# Side-chain preferences of a minibinder against a Sphingomonas DUF6950 protein

The surface that the binder covers on its target, a DUF6950 domain-containing protein from Sphingomonas, comprises the N-terminal helix and the neighbouring loops and strands. Everything said here about structure and binding derives from computational prediction rather than measurement.

Target sequence: MNLHDRAVATAVVVDRFRRRPFGWNGGTCIHLARAQMRAMGHRPPSIPRFQSAVGARRALAATGHEDIGSLLDTMLPRIVPAQMWVGDLAMVPSEDGLGALAVADGGGTLFMYHAGAEWLANVKDAMTDVVAAWRL

Starting sequence of the 92-residue minibinder: KKPEDMEDDELHEKLSANIITPAELRDYKKKFKGVQRAFRKTKAAGKNPLATKLLRSSVRQFRRGLRQYLELNGGGPKSADDIELLSEKDDN

Co-folded model of the target and the binder:
Amino acid sequence: MNLHDRAVATAVVVDRFRRRPFGWNGGTCIHLARAQMRAMGHRPPSIPRFQSAVGARRALAATGHEDIGSLLDTMLPRIVPAQMWVGDLAMVPSEDGLGALAVADGGGTLFMYHAGAEWLANVKDAMTDVVAAWRL
Amino acid sequence: KKPEDMEDDELHEKLSANIITPAELRDYKKKFKGVQRAFRKTKAAGKNPLATKLLRSSVRQFRRGLRQYLELNGGGPKSADDIELLSEKDDN
């Protein structure tokens, strides 16, 4: 995908998730990340149903992976966080211990559901908290 | 898709580490011009403000890398292309 197509596809995904509040039925950082992967031309597996962070952790464990980053490594190239472009995925620590997935704007801002937020946020100073990143 | 294709992140890495070859620097500038054209086209169409914002971020990333490299390796821009690429006039 060229940079124009990446920016347009990312805008579509981010606009879609801006309009839905956080909810375990389709409005989580995992749903955002999957939608972004599909928009970038990947074919990620379906997300199993869960109603809580505990349920999400159980679903992840059922895949045989201890963390969501190792699951993503099977699907996407891992990159250094400083090298993210528009539409790449980042992971930051989260209070539930799963890690929060975010979509990068290419300029140091992350689009993410962070702790305490009901809505998708533009998080400008989260780059120092990014623990992993992937090229889509 | 494969490591043998020079991706934008590889070019940025080599530029930042000051190990970029002249041919790779030429490719870096070519890609930079490409993202500038995409930004200008999308902005002029006026139909997708979020995409315009995202392309602006990518333009700024390319410009920052080039500016730092040229300052390290010669005290600033040397050509009309470098002066044009480093101009921030069109970012808004």

Each design is compared with its parent, the best design up to that point, and replaces it only if it ranks higher. Substitutions always refer to the binder.

## The first and third helices

The binder is altered by D8G/L54Y, and its predicted grip on the target is loosened. The first helix receives a flexible glycine and the third a bulky tyrosine. Neither this design nor the starting one can be placed reliably on the target, so contacts offer no explanation.

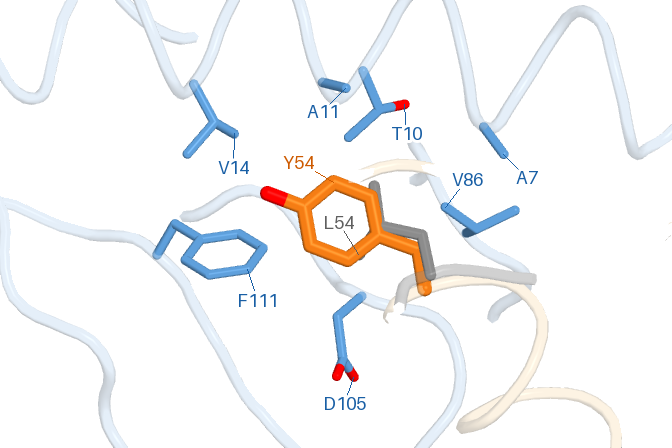
L54Y beside target Ala7, Val86 and Phe111, with the old side chain gray, the new one orange and target residues blue. Dashes in these pictures mark polar contacts in a single prediction; the text goes by what most predictions agree on, which may be fewer bonds.

A single change, Q61F, is made to the third helix, and the computed outcome for binding is essentially no change. With an aromatic ring in place of the amide, the binder's position remains uncertain.

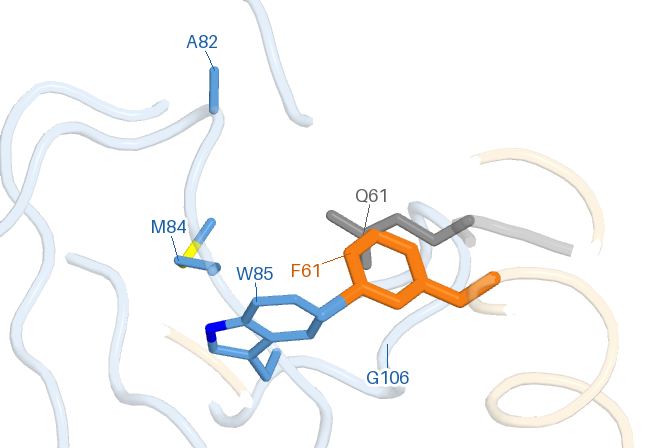
Q61F beside target Met84, Trp85 and Gly106.

The D8L/N48V variant's predicted affinity is roughly maintained. Leu8 only grazes target Trp85, as Val48, in a loop, does target Ala11. Both hydrophobic side chains presumably bury too little surface to matter.

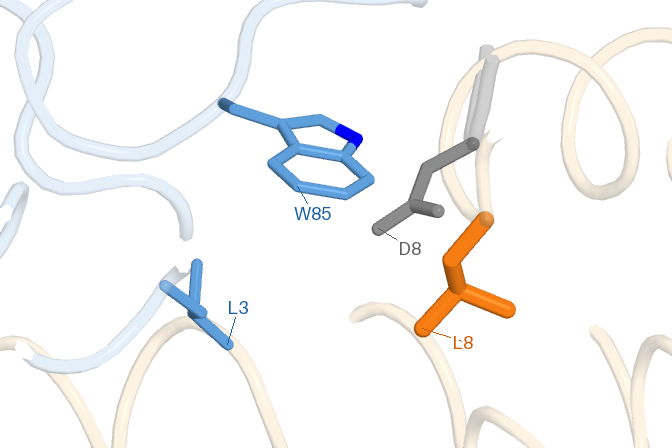
D8L beside target Leu3 and Trp85.

Versus the parent, the D9I variant is predicted to be the stronger binder. It adopts a defined position, with Ile9 of the first helix resting against target Trp85 and Arg135. An indole ring and the aliphatic stem of an arginine plausibly suit isoleucine better than a charged aspartate. This design becomes the parent.

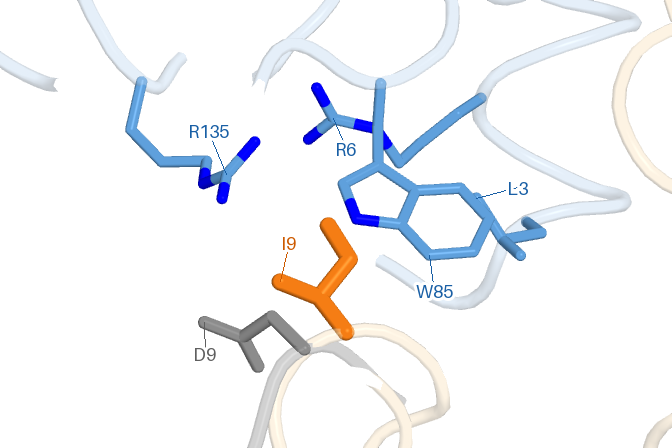
D9I beside target Trp85 and Arg135, with the old binder superimposed on the new pose.

## Along the target's N-terminal helix

In the L54F variant, the modelled interaction is preserved. Binder Leu54 lies among target Ala7, Thr10, Ala11, Val86, Asp105 and Phe111. Phenylalanine keeps these neighbours and reaches target Val14, while binder Leu50 trades target Phe111 for Arg18. The site appears to accommodate the ring without profiting from it, and leucine is retained.

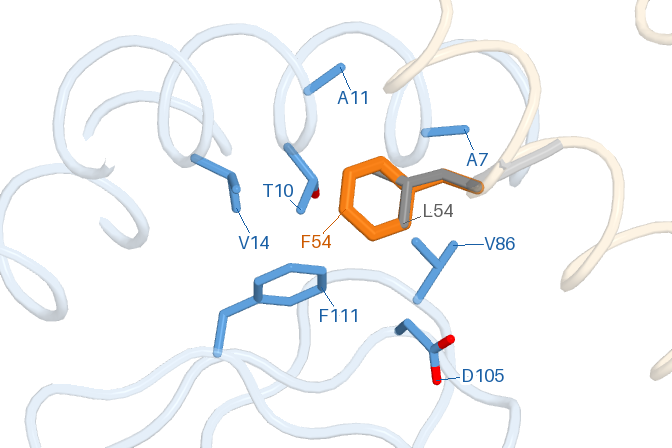
L54F among target Ala7, Ala11, Val14, Val86 and Phe111.

The third helix is altered by L50W, which loosens the computed grip. Leu50 lies against target Ala11, Val14, Asp15 and Phe111; tryptophan gives up Ala11 and extends to Arg18 and Asn122. The larger ring seems to be displaced from a compact hydrophobic seat toward more polar surroundings.

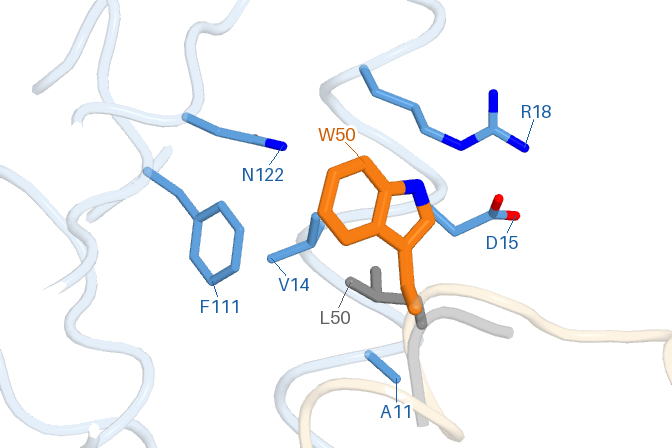
L50W beside target Ala11, Val14, Arg18, Phe111 and Asn122.

The paired change E7K/L50F brings a steep decline in predicted binding. In the parent, loop residue Glu7 merely brushes target Met1 while Leu50 is well seated, but the variant has no dependable placement. An aromatic residue may again fit poorly at position 50, although its effect cannot be separated from the charge reversal.

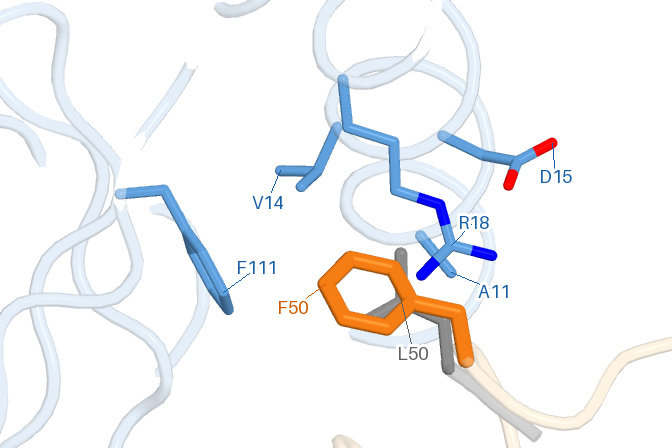
L50F beside target Ala11, Val14, Asp15 and Phe111.

The A38M variant's expected affinity is maintained. Alanine and methionine both meet target His4 from the second helix, and the longer side chain finds no further partner. The parent keeps Ala38.

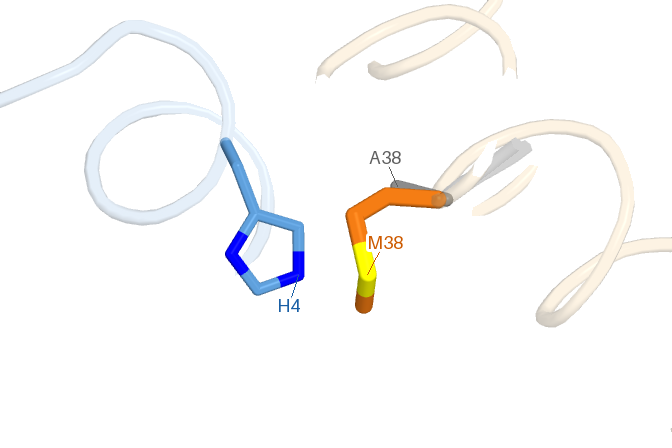
A38M beside target His4.

Against the parent, the L54I variant is predicted to be much the weaker binder. Where leucine nestles between the target helix, Val86 and Phe111, the isomer leaves the complex poorly defined. Since phenylalanine is tolerated, shape is a likelier cause than size: branching next to the backbone may obstruct close packing.

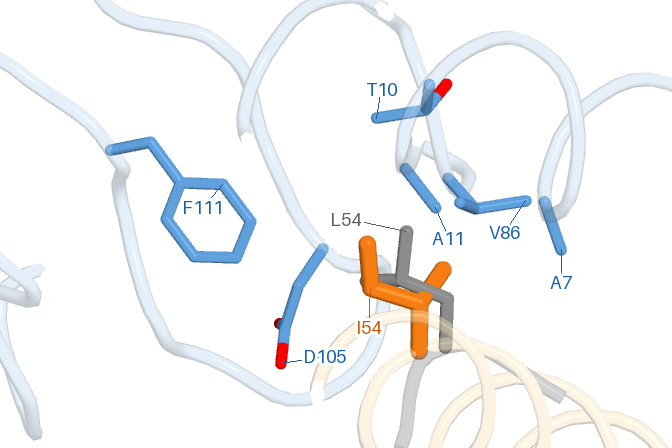
L54I among target Ala7, Thr10, Ala11, Val86 and Phe111.

## The loops around Asp105 and Trp85

In the S57N variant, the modelled interaction is strengthened. Ser57, in the third helix, hydrogen-bonds to the backbone of target Asp105 and touches Gly106. Asparagine preserves both contacts, adds a hydrogen bond to the Asp105 side chain and reaches Gly107. The longer amide appears well matched to this loop's exposed polar groups, and it is carried forward.

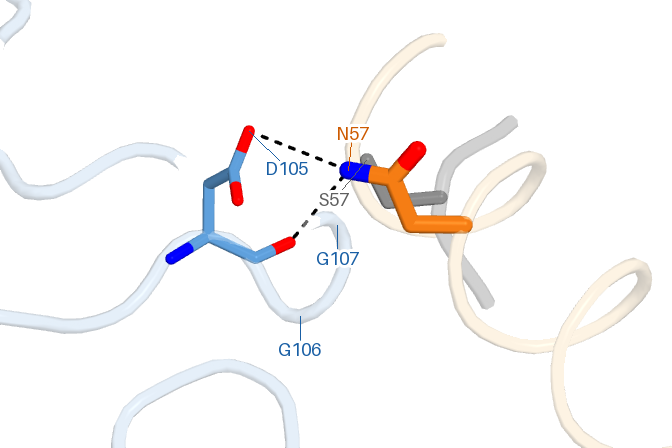
S57N beside target Asp105, Gly106 and Gly107.

The third helix is altered by L55Q/Q61S/F62W, and the predicted grip is loosened. Gln55 keeps leucine's contacts with target His4 and Ala7, adding Val8 and a hydrogen bond to His4. Ser61 exchanges packing against target Trp85 for a hydrogen bond to the Gly106 backbone, while Trp62 keeps target Leu3 and gains Trp85. Binder Lys53 also bonds to target Asn122. The new polar contacts may not repay the loss of leucine's hydrophobicity and glutamine's packing, but no single substitution can be blamed.

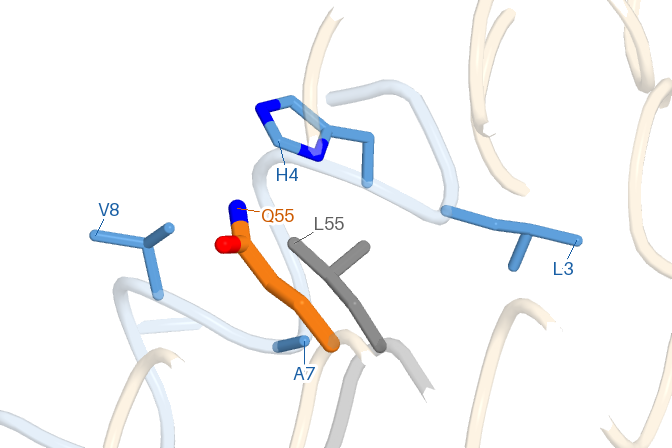
L55Q beside target His4, Ala7 and Val8.

The change I9F/A38T/S58W yields a decline in computed binding. Phe9 retains target Arg6, Trp85 and Arg135, and Thr38 retains His4. In the third helix, Ser58 only skims target Trp85 and Val86, whereas tryptophan presses against both and against Leu3. The bond from binder Lys53 to target Asn122 appears here too. These added contacts do not explain the decline.

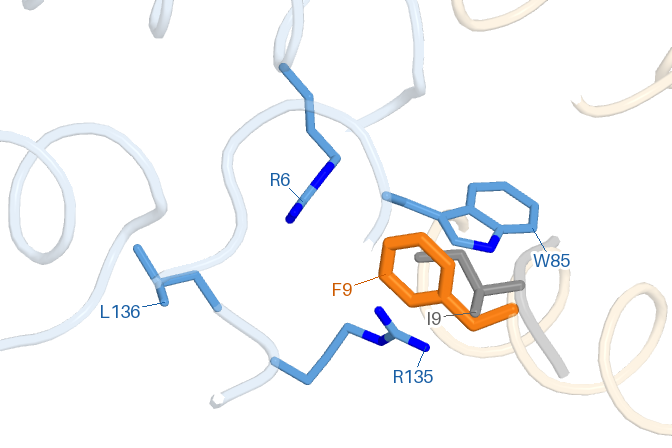
I9F beside target Arg6, Trp85 and Arg135.

The E4S/F62M variant's predicted affinity increases greatly. Position 4, in a loop, makes no lasting target contact in either form. Met62 keeps phenylalanine's contact with target Leu3 and adds Trp85, and binder Ile9 now reaches Leu3 as well. The earlier Trp62 also touches both residues, so any advantage of methionine may lie in its flexible fit. Neither substitution is tested alone, and both enter the parent.

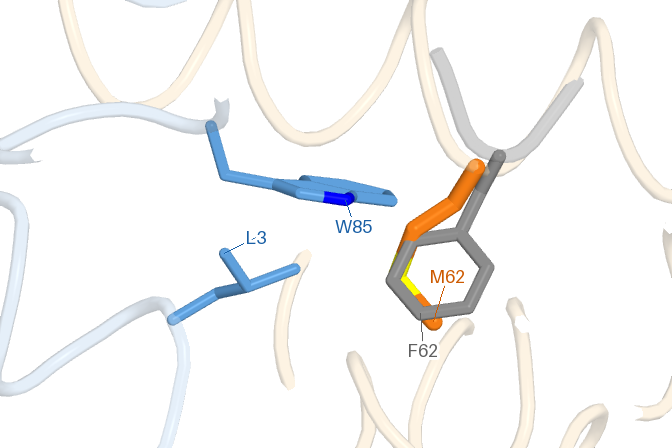
F62M beside target Leu3 and Trp85.

Versus this parent, the Q61V variant is expected to be the weaker binder. Gln61 lies against target Trp85 and hydrogen-bonds to the backbone of Met84. Valine keeps only the packing, and binder Glu7 loses contact with target Met1. The position seems to reward a side chain with both length and a polar tip.

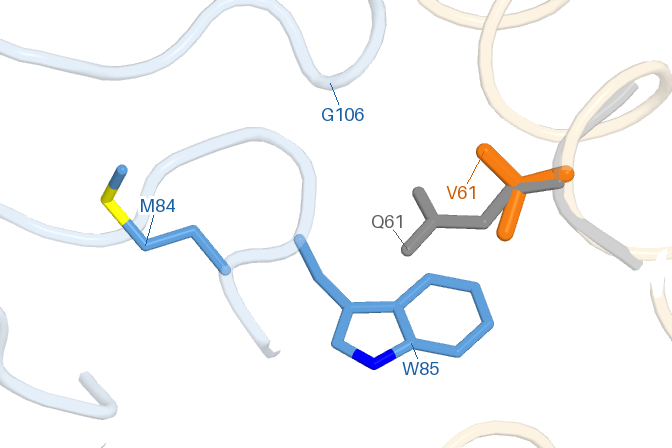
Q61V beside target Met84, Trp85 and Gly106.

## The flanks of the target helix

In the N48D/A51D variant, the modelled interaction is severely weakened. Asn48 only brushes target Ala11 and Asp15; aspartate forms a salt bridge with Arg18 but places its negative charge near that of Asp15. In the third helix, Asp51 grazes target Ala11 just as alanine does. Repulsion and the cost of a carboxylate beside a nonpolar surface may outweigh the gains, which include contacts from binder Leu50, Lys53 and Gln61 to target Asp15, Asn122 and Gly106, respectively.

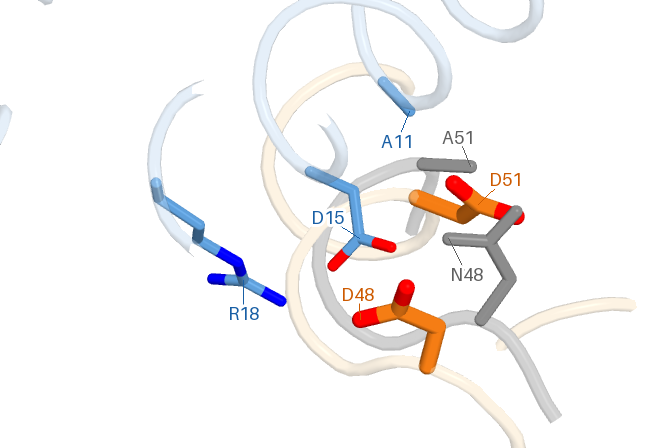
N48D/A51D beside target Ala11, Asp15 and Arg18.

The binder is altered by A51L, and its computed grip stays much as it was. Leucine extends alanine's faint contact into packing against target Ala7, Val8 and Ala11, and binder Lys53 bonds to target Asn122. The extra contact brings no clear advantage, and the parent is unchanged.

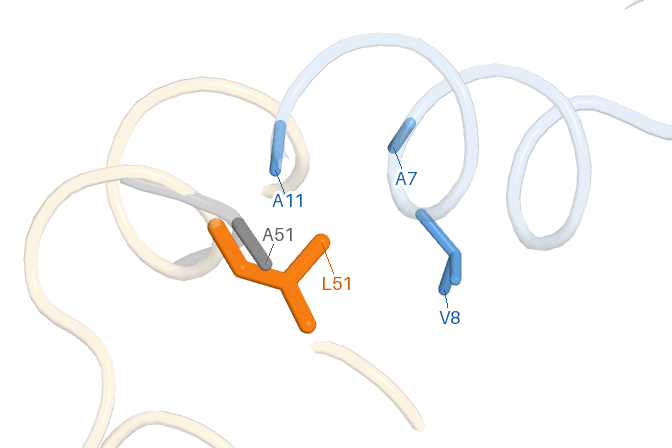
A51L beside target Ala7, Val8 and Ala11.

With the change A38G, the predicted outcome is a decline. Without its methyl group, position 38 scarcely reaches target His4; binder Ser58 also loses target Leu3, although Leu50 gains target Asp15. Reduced packing and glycine's low helix propensity may both contribute.

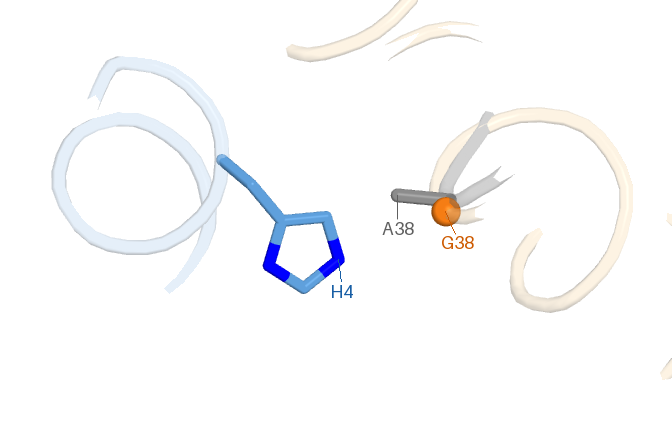
A38G beside target His4.

The D8E/D27A/A51L variant's predicted affinity increases. Glu8, like aspartate, packs against target Asn2 and Leu3 and hydrogen-bonds to the Leu3 backbone. Position 27, in the second helix, has no persistent target contact before or after, and Leu51 again covers target Ala7, Val8 and Ala11. Binder Val35 gains target Leu3 as Ser58 loses it, and Leu50 leaves target Arg18. Since A51L alone is neutral, the gain apparently requires at least one of the other substitutions, though the contacts do not show why. All three are retained.

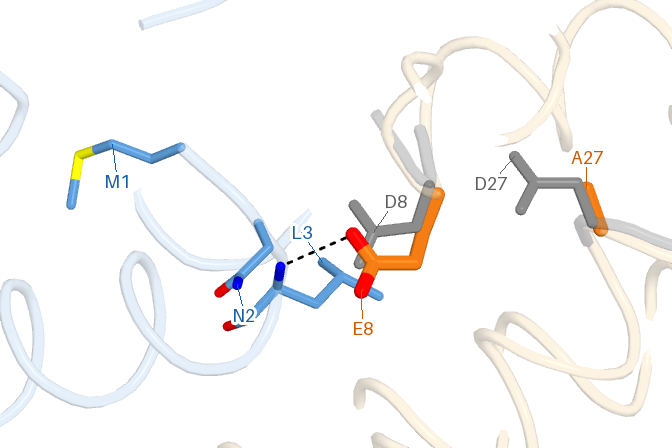
D8E/D27A, shown with target Met1, Asn2 and Leu3.

## The interface as a whole

The best design combines E4S/D8E/D9I/D27A/A51L/S57N/F62M. Its interface is modelled with confidence, and it is predicted to bind far better than the starting design.

Final sequence: KKPSDMEEIELHEKLSANIITPAELRAYKKKFKGVQRAFRKTKAAGKNPLLTKLLRNSVRQMRRGLRQYLELNGGGPKSADDIELLSEKDDN

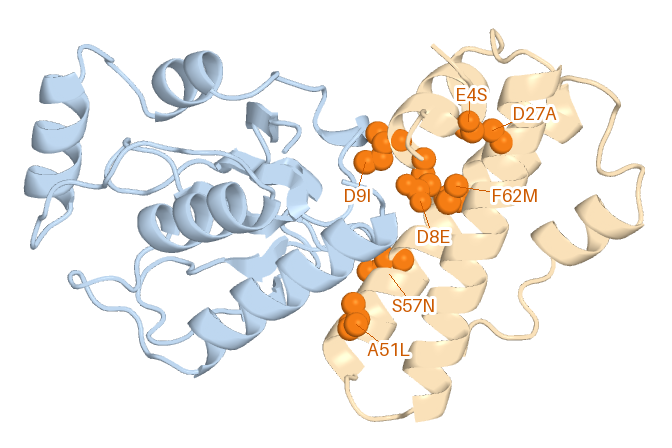
The final complex, with the target pale blue, the binder pale orange and side chains that differ from the start as orange spheres.

The predictions favor a binder that covers two largely hydrophobic patches. Around target Leu3 and Trp85, they favor isoleucine at binder position 9 and, on the evidence of a paired substitution, methionine at 62. Between the target helix and Phe111, they favor leucine at 50 and leucine or phenylalanine at 54. Alanine or leucine serves at 51, and alanine or methionine at 38 supports target His4. Along the target loops, amides are preferred: binder Asn57 for Asp105, and binder Gln61 for the Met84 backbone.

The same predictions argue against tryptophan at 50, isoleucine at 54, valine at 61 and glycine at 38. Less certainly, because these substitutions occur only in combinations, they disfavor phenylalanine at 50, tyrosine at 54, aromatic bulk at 9 and 58, and acidic residues at 48 and 51, near target Ala11 and Asp15.